# Fitting a nanobody to a SnoaL-like protein

An arginine stands on one strand of this SnoaL-like domain-containing protein, offering a binder both a long side chain to pack against and a charged tip that donates hydrogen bonds. The binder is a nanobody, and both chains are numbered sequentially, without an antibody scheme. All structures and binding effects here are computed, not measured.

Target sequence: MKELTRKMVDAVGDAFNANDIDEVMQYFAPNAIFDHAVGTEEHGVRFQGADVIRGVFSGLFEKVDNVHWETLACGIVANKAYCEYRRTAKHKDGTTEEYLSVDILTFKDGMIVHKDTYYKQRNA

Starting nanobody: EVKLVESGGGLVQPGGSLRLSCAASGRTISDSDVGWYRQTPGKQRDLVAGIFYGGTIAYGDSVKGRFTISRDNTKNTVYLQMNSLKPEDTAVYYCAADKDGRWALFFEYYWGQGTQVTVSS

Computed backbone of the complex, before any changes:
């Protein structure tokens, strides 16, 4: 019966910004779902379970030099956090990219059970 | 563009084995997340096994210990060894690879056409 707080959401963001897979995975429930922003299904590509989610984000952290989520706004409604980010990444070749994104994080018992990601696609 | 072609599906009895192959062309997939998904009628595609950037491998709970994903970069091919097959493994199996060239931003996955695996006595 713990209420979702901004401090809990910020702690998740700090773990992601540390690009530390072990810190990140402390926040995901064993049966959590990560829905990617793109895919053939209405929810995008779905990654089911903490082991799979670990693979996705460990791969991300190894693929880029650094990835960062700058919080632009965050709102909490019951057990859901709606977070707007400026997401930047530095590639190993020195180039950088940034996109605006929204995550909807659903929590249960202090753990993320659903991370639903949306972002603005930037056309070349 | 990348083209993914699955093969190796078929009819097999419970307890049997199959090896699925996914040959990629058009681009090397060694730097991509790759994986196998499966779909039964009326259900969503579920991840069966994935190889993520840096070599981390993960399996869906229902196949752990029975299925093995691997990649041969010299042949630009991903494999799924499926052992101890059960009727519940009956599905269309799809190979997937993420699009390369953008960090973290998965604009689109490439998908194969799928290969049918049927496990029945």
């Amino acid at each position: 019966m713990k209420e979702l707080t901004r401090k809990m959401v910020d702690a998740v963001g700090d773990a992601f910004n540390a690009n530390d897979i072990d810190e990140v995975m402390q926040y995901f429930a064993p049966n959590a779902i990560f829905d990617h922003a793109v895919g053939t299904e209405e929810h995008g590509v779905r990654f089911q379970g903490a082991d799979v989610i670990r693979g996705v984000f460990s791969g991300l952290f190894e693929k880029v030099d650094n990835v960062h989520w700058e919080t632009l706004a965050c709102g909490i409604v019951a057990n859901k956090a709606y977070c707007e980010y400026r997401r930047t990444a530095k590639h190993k070749d020195g180039t950088t990219e940034e996109y605006l994104s929204v995550d909807i994080l659903t929590f249960k018992d202090g753990m993320i059970v659903h991370k639903d990601t949306y972002y603005k696609q930037r056309n070349a | 563009e990348v083209k993914l072609v699955e093969s190796g599906g078929g009819l097999v009895q419970p307890g049997g084995s199959l090896r699925l192959s996914c040959a990629a062309s058009g681009r090397t997939i060694s730097d991509s997340d790759v994986g196998w998904y499966r779909q039964t009628p009326g259900k969503q595609r579920d991840l069966v096994a994935g190889i993520f950037y840096g070599g981390t491998i993960a399996y869906g709970d229902s196949v752990k210990g029975r299925f093995t994903i691997s990649r041969d970069n010299t042949k630009n091919t991903v494999y799924l060894q499926m052992n101890s097959l059960k009727p519940e493994d009956t599905a269309v199996y799809y190979c997937a690879a993420d699009k390369d060239g953008r960090w973290a931003l998965f604009f689109e996955y490439y998908w194969g056409q799928g290969t049918q695996v049927t496990v029945s006595s």

Initially, the binder's CDR2 loop lies along the target helix bearing G55 and G59, CDR3 reaches the strands around target R87 and Y99, and the framework meets target H43, V45, F47 and D51. Each variant is made from the working design, the best so far, and its mutations are discarded unless stated otherwise.

## 1. W103S

The predicted consequence of W103S is strengthened binding. In CDR3, the tryptophan rests against target E97 and Y99, whereas the serine makes a backbone hydrogen bond to target K63. Binder A104 gains a backbone bond to target E97, and binder E108 meets target V38, suggesting that the smaller residue lets the loop resettle. W103S enters the working design.

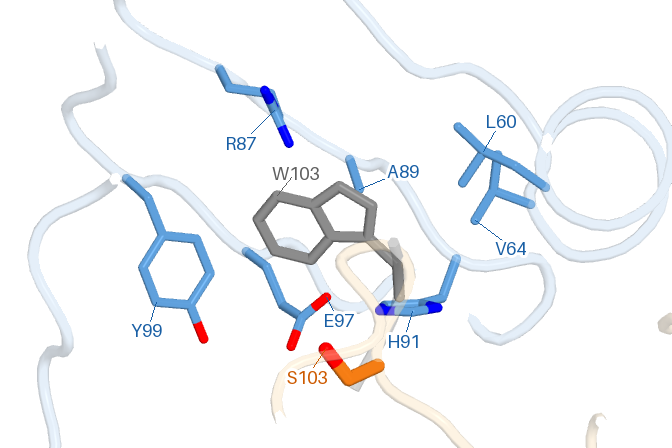
W103S is shown with the old side chain gray, the new one orange, and target residues, including E97 and Y99, blue. Only one of the repeated predictions is pictured each time, with dashes for its possible hydrogen bonds; the discussion ignores those that don't recur across predictions.

## 2. F52N, Y53H, R102N, L105F

For F52N, Y53H, R102N and L105F, the computed result is much weaker binding. The CDR2 mutations replace aromatics covering the target helix with smaller, more polar groups, while L105F enlarges a residue lying against target R87 and Y99. Either change could be costly, but no reliable pose emerges to distinguish them.

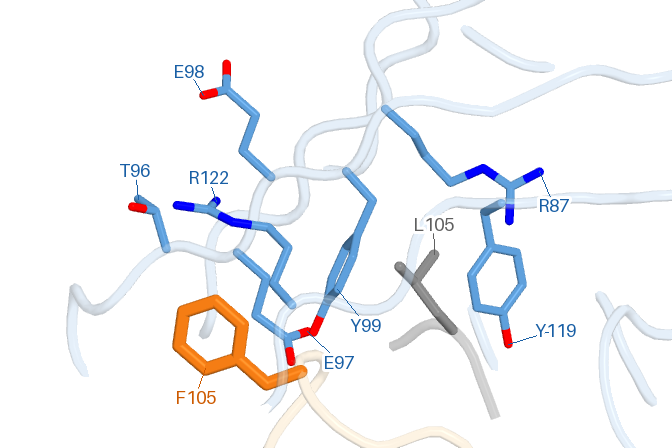
L105F is overlaid on the earlier pose, beside target R87, Y99 and Y119.

## 3. A104T

If A104T is applied, binding is expected to stay about level. Threonine keeps the backbone bond to target E97, adds hydrogen bonds to target R87 and E97, and nestles against target L60, V64 and A89. Meanwhile, binder D98 loses its salt bridge to target K63, which may offset these gains. The working design keeps alanine.

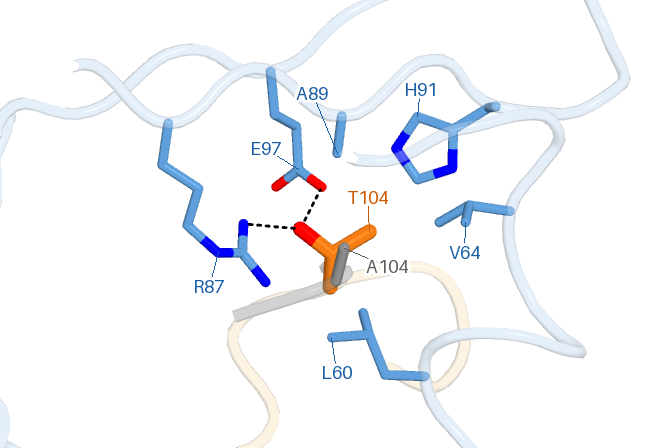
A104T appears among target L60, V64, R87, A89 and E97.

## 4. F106G

Put simply, F106G is predicted to make the binder stick less tightly. This CDR3 phenylalanine only grazes target H36 and V38, and the glycine variant cannot be placed with confidence, so the contacts do not explain the loss.

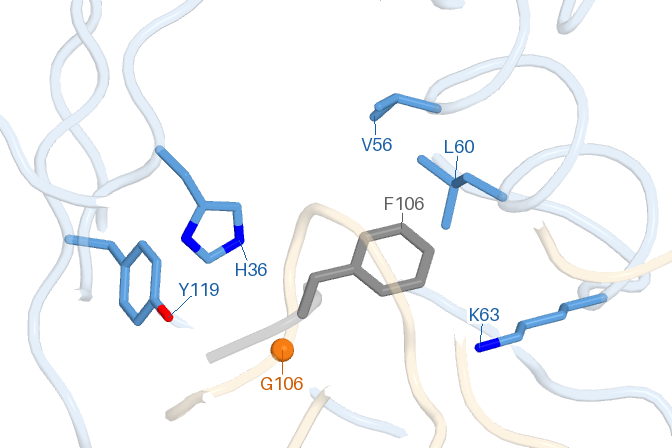
F106G is shown with target H36, V56 and L60.

## 5. F52L, T56Q, F106Q, F107I

Following F52L, T56Q, F106Q and F107I, modelled binding is greatly reduced. Three rings disappear, including binder F52 over target G55 and V56, and binder F107 against target Y119. The threonine that bonds to target S58 also goes. Lost aromatic packing is a plausible cause, though the new arrangement is uncertain.

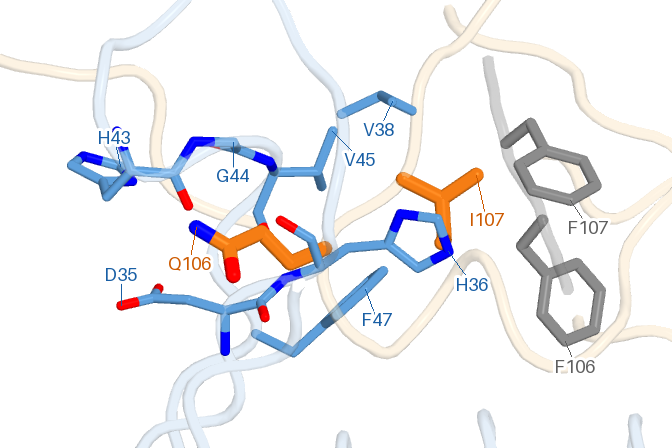
F106Q and F107I are superimposed on the earlier pose, near target H36, V38 and F47.

## 6. D100E, R102E, S103Y, A104H

Together, D100E, R102E, S103Y and A104H have the predicted consequence of weakened binding. Neither new glutamate finds a lasting partner. Binder positions 103 and 104 lose their backbone bonds to target K63 and E97, and binder L105 leaves target R87. The bulkier residues may keep CDR3 from seating closely.

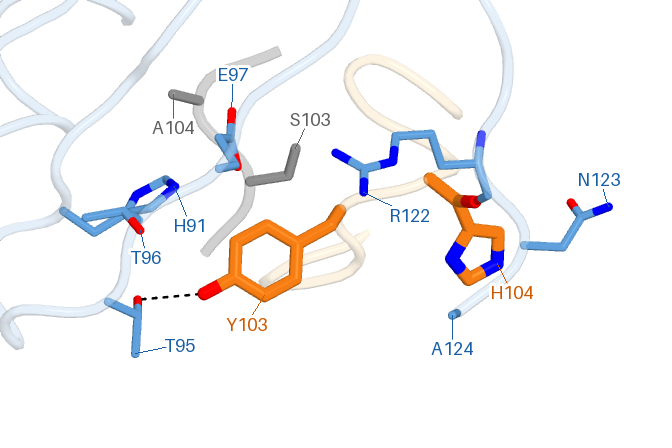
A104H and S103Y appear near target H91, T95 and E97, with the old binder overlaid on the new pose.

## 7. Y59V, A104Y, L105E, F107I

Computation for Y59V, A104Y, L105E and F107I gives far weaker binding, with no dependable pose. Binder Y59 is peripheral, but the other three residues contact the target's strands. Tyrosine may crowd position 104, and glutamate puts a charge where leucine lay against target R87 and Y99. Their effects cannot be separated.

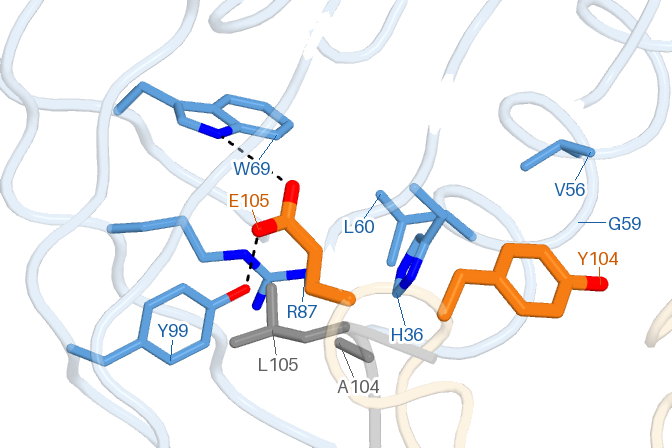
L105E and A104Y are shown with target L60, R87 and Y99.

## 8. Y53F, T56R, A104T, F106G

If Y53F, T56R, A104T and F106G are applied, predicted binding rises sharply. In CDR2, F53 retains the packing on target G59, E62 and K63, so those contacts need no hydroxyl. Binder R56 trades a hydrogen bond to target S58 for packing against target R54, despite their like charges.

In CDR3, T104 uses both sides of threonine's chemistry, fitting against nonpolar target L60, V64 and A89 while hydrogen bonding to target R87 and E97. Binder G106 forms a backbone bond to target H36. Nearby, binder R102 settles on target H91, binder L105 shifts from target R87 to Y119, and binder F107 now lies against target H36, F47 and V56. The binder gives up its D98 salt bridge and E108 packing.

Alone, A104T is predicted to be neutral and F106G harmful. Glycine's flexibility may pay off once threonine anchors the loop, although the CDR2 mutations could also contribute. All four enter the working design.

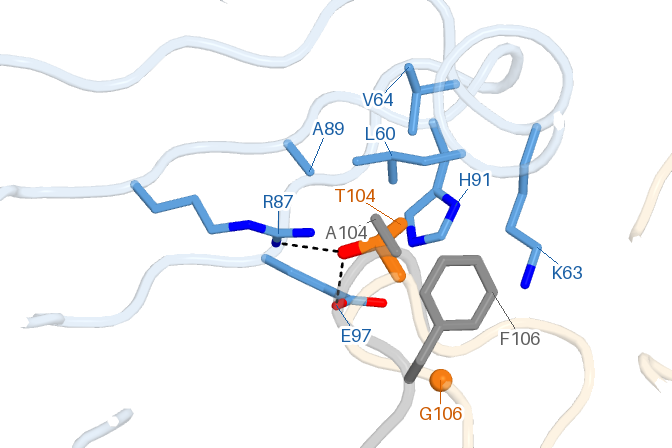
A104T and F106G appear with target L60, V64, R87, A89 and E97.

## 9. G106R

In short, G106R makes the modelled binder hold much less tightly. The backbone bond to target H36 disappears, arginine finds no stable partner, and binder T104 slips off target V64. New hydrogen bonds to target H91 and E97 fail to compensate. This loop arrangement probably relies on glycine's small size or backbone freedom.

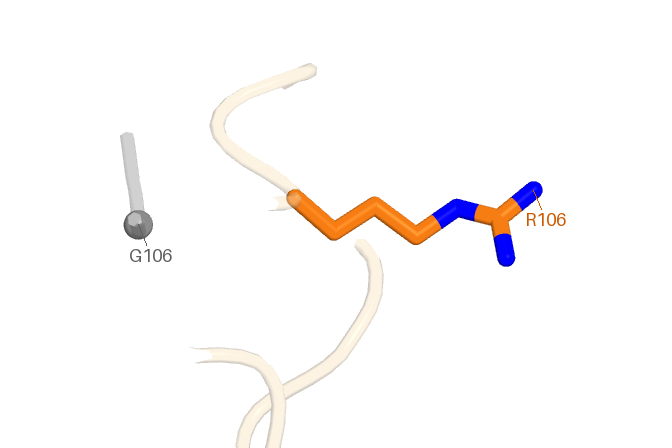
G106R is shown with the old binder overlaid on the new pose and no target residue near enough to draw.

## 10. F53Q, R56Y, R102N, F107S

After F53Q, R56Y, R102N and F107S, predicted binding is sharply reduced. Binder Y56 preserves the arginine's packing, but Q53 loses target K63. Binder N102 forfeits a salt bridge to target D93 and a hydrogen bond to target T95, while little S107 cannot cover target H36, F47 and V56. Several losses probably add up.

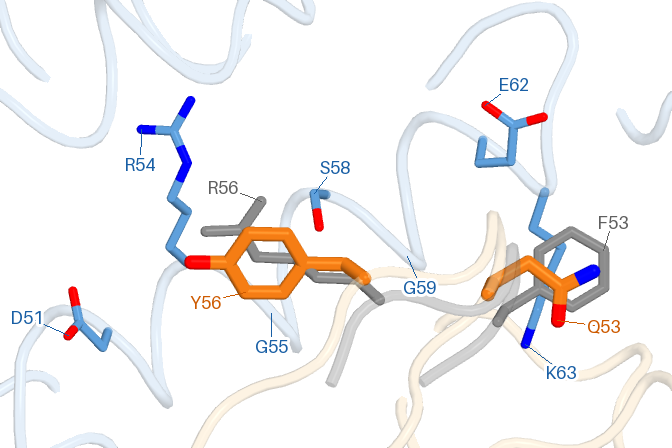
R56Y and F53Q appear beside target R54, G55, G59 and K63.

## 11. G54S, G101K, L105F, Y109F

The computed consequence of G54S, G101K, L105F and Y109F is greatly weakened binding. In the working design, G101 makes a backbone bond to target K63, L105 fits against target Y99 and Y119, and Y109 covers target V45. Larger residues at 101 and 105 may disrupt CDR3, but the variant's position is too uncertain to tell.

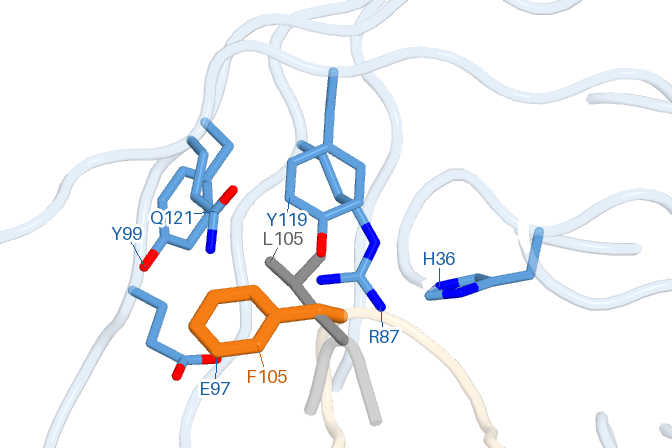
L105F is shown among target H36, Y99 and Y119.

## 12. F53Y, R56K, D98E, E108D

For F53Y, R56K, D98E and E108D, computation indicates weaker binding. These mutations are conservative: binder Y53 keeps its helix contacts, and K56 even gains a salt bridge to target E62. However, binder D61 approaches the similarly charged target D51, and binder Q44 loses its packing on target E41. These indirect changes may outweigh the new bridge.

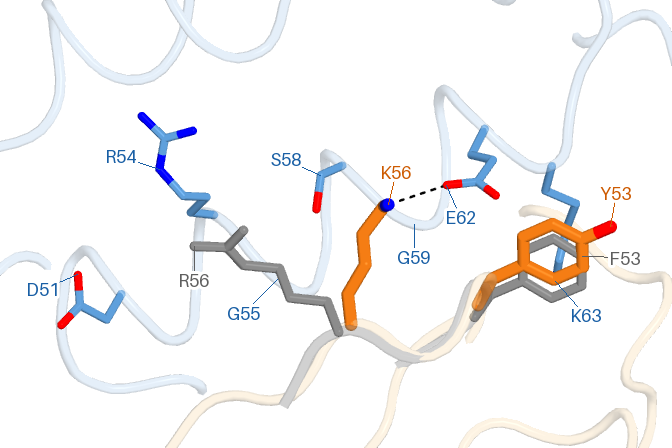
R56K and F53Y appear alongside target S58, G59, E62 and K63.

## 13. R56Q, Y59L, L105V, F107P

With R56Q, Y59L, L105V and F107P applied, binding is expected to fall steeply. Valine has less reach than leucine toward target Y99 and Y119, while proline removes the ring at 107 and constrains the backbone beside binder G106. Without a trustworthy pose, these remain possible explanations.

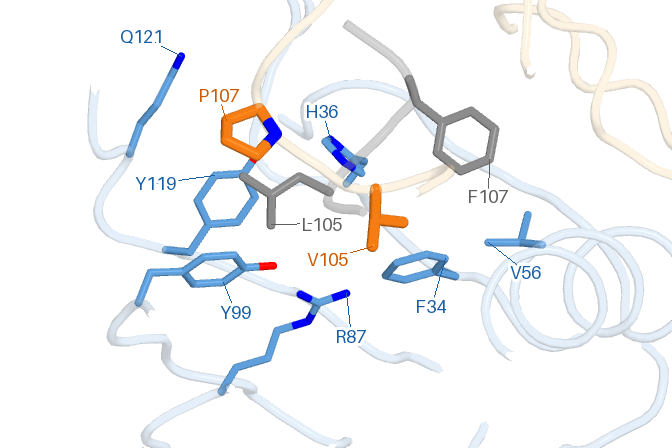
L105V and F107P are shown with target H36, V56, Y99 and Y119.

## 14. L105D

Put plainly, L105D is predicted to loosen the binder's grip greatly. Aspartate keeps the backbone bond to target H36 and contact with target Y99, but loses target Y119 and brings negative charge near target E97. Binder F107 also leaves target F47 and V56. This single mutation suggests that repulsion and lost hydrophobic packing at 105 unsettle neighboring residues too.

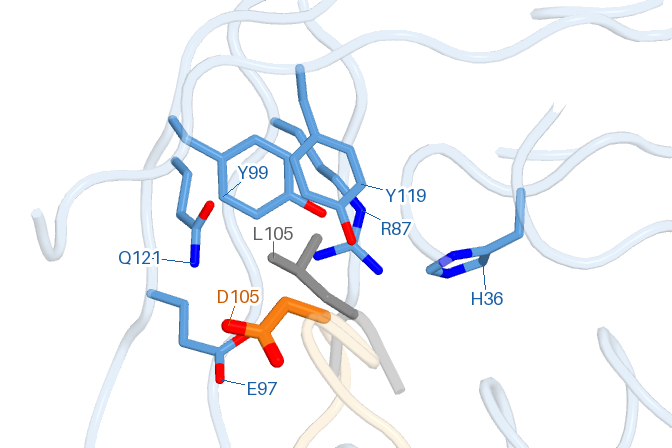
L105D appears among target H36, E97, Y99 and Y119.

## 15. R102S, S103E, T104M, F107I

Following R102S, S103E, T104M and F107I, computed binding is much reduced. Methionine still touches target L60 and R87 but lacks threonine's hydrogen bonds. Binder positions 102 and 103 lose their polar links, I107 moves to target Q121, and binder L105 leaves both target tyrosines. Much of CDR3 appears displaced.

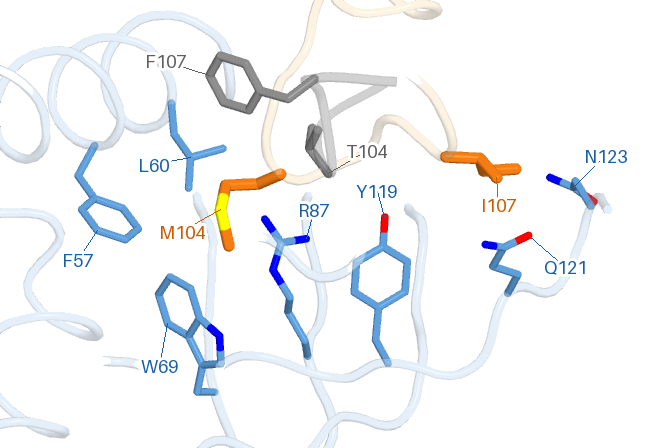
T104M and F107I are shown with target L60, R87 and Q121.

## 16. F52L, R56T, R102G, F107Y

The expected consequence of F52L, R56T, R102G and F107Y is severely weakened binding, and no convincing complex results. Glycine cannot reproduce arginine's bridge to target D93, leucine removes a ring from the helix contact, and tyrosine adds a hydroxyl near nonpolar target F47 and V56. Any of these might contribute.

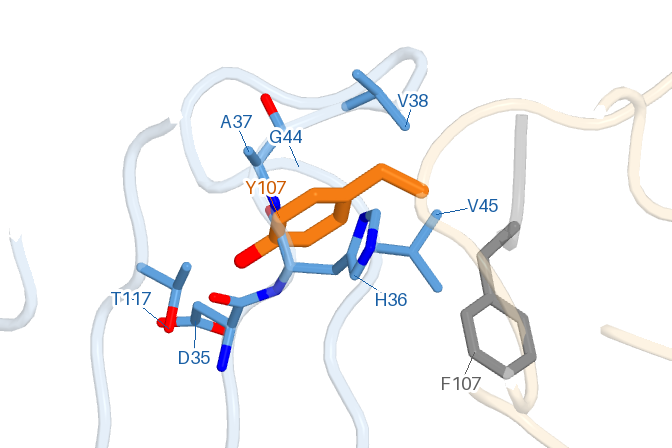
F107Y is overlaid on the earlier pose, near target H36, V38 and V45.

## 17. G54A, R56K, T104S, F107Y

Computed binding for G54A, R56K, T104S and F107Y is far weaker. Serine keeps a hydroxyl but lacks the methyl group suited to target L60, V64 and A89, and position 107 again becomes more polar. The fit may be sensitive to such small changes, but the pose is unresolved and no mutation is isolated.

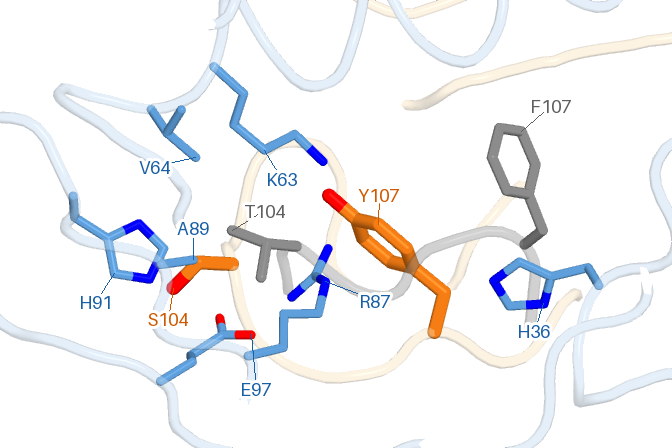
T104S and F107Y are superimposed on the earlier pose, with target H36, V64, R87 and E97.

## What this target wants from a binder

The best design is variant 8, carrying Y53F, T56R, W103S, A104T and F106G. It is predicted to bind far better than the starting nanobody, with moderate confidence in the modelled interface.

Final sequence: EVKLVESGGGLVQPGGSLRLSCAASGRTISDSDVGWYRQTPGKQRDLVAGIFFGGRIAYGDSVKGRFTISRDNTKNTVYLQMNSLKPEDTAVYYCAADKDGRSTLGFEYYWGQGTQVTVSS

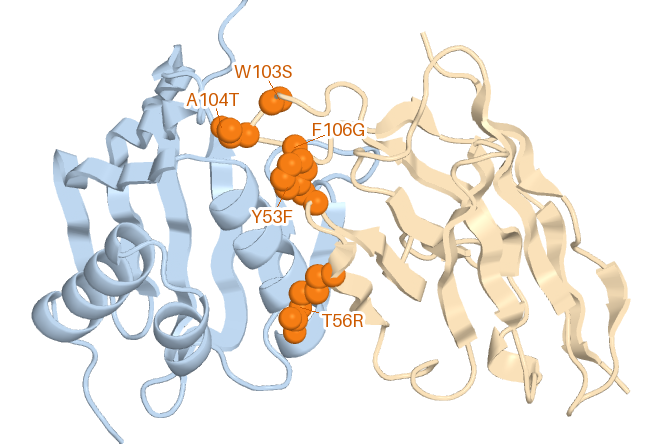
The final complex shows the target in pale blue, the binder in pale orange, and side chains that differ from the start as orange spheres.

The predictions favor a closely seated CDR3. At binder position 103, small serine is preferred to tryptophan. Threonine at 104 joins a nonpolar patch to target R87 and E97, although it brings no predicted gain alone. Leucine at 105 covers target Y99 and Y119, and glycine at 106 suits target H36, but is favored only with its accompanying mutations. Support for binder R102 beside target D93, and binder F107 against target H36, F47 and V56, is less direct because neither is mutated alone.

Along the target helix, the models favor aromatic residues at binder positions 52 and 53, again judging from combined mutations. The unchanged framework adds packing through Y37, Q44, L47 and W111, plus a salt bridge from K64 to target D51.

The predictions argue against negative charge at 105, arginine at 106, and combinations that put bulky residues at 104 or replace F107. They also favor judging the loop as a whole, since a mutation that is unhelpful alone can belong to a much better combination.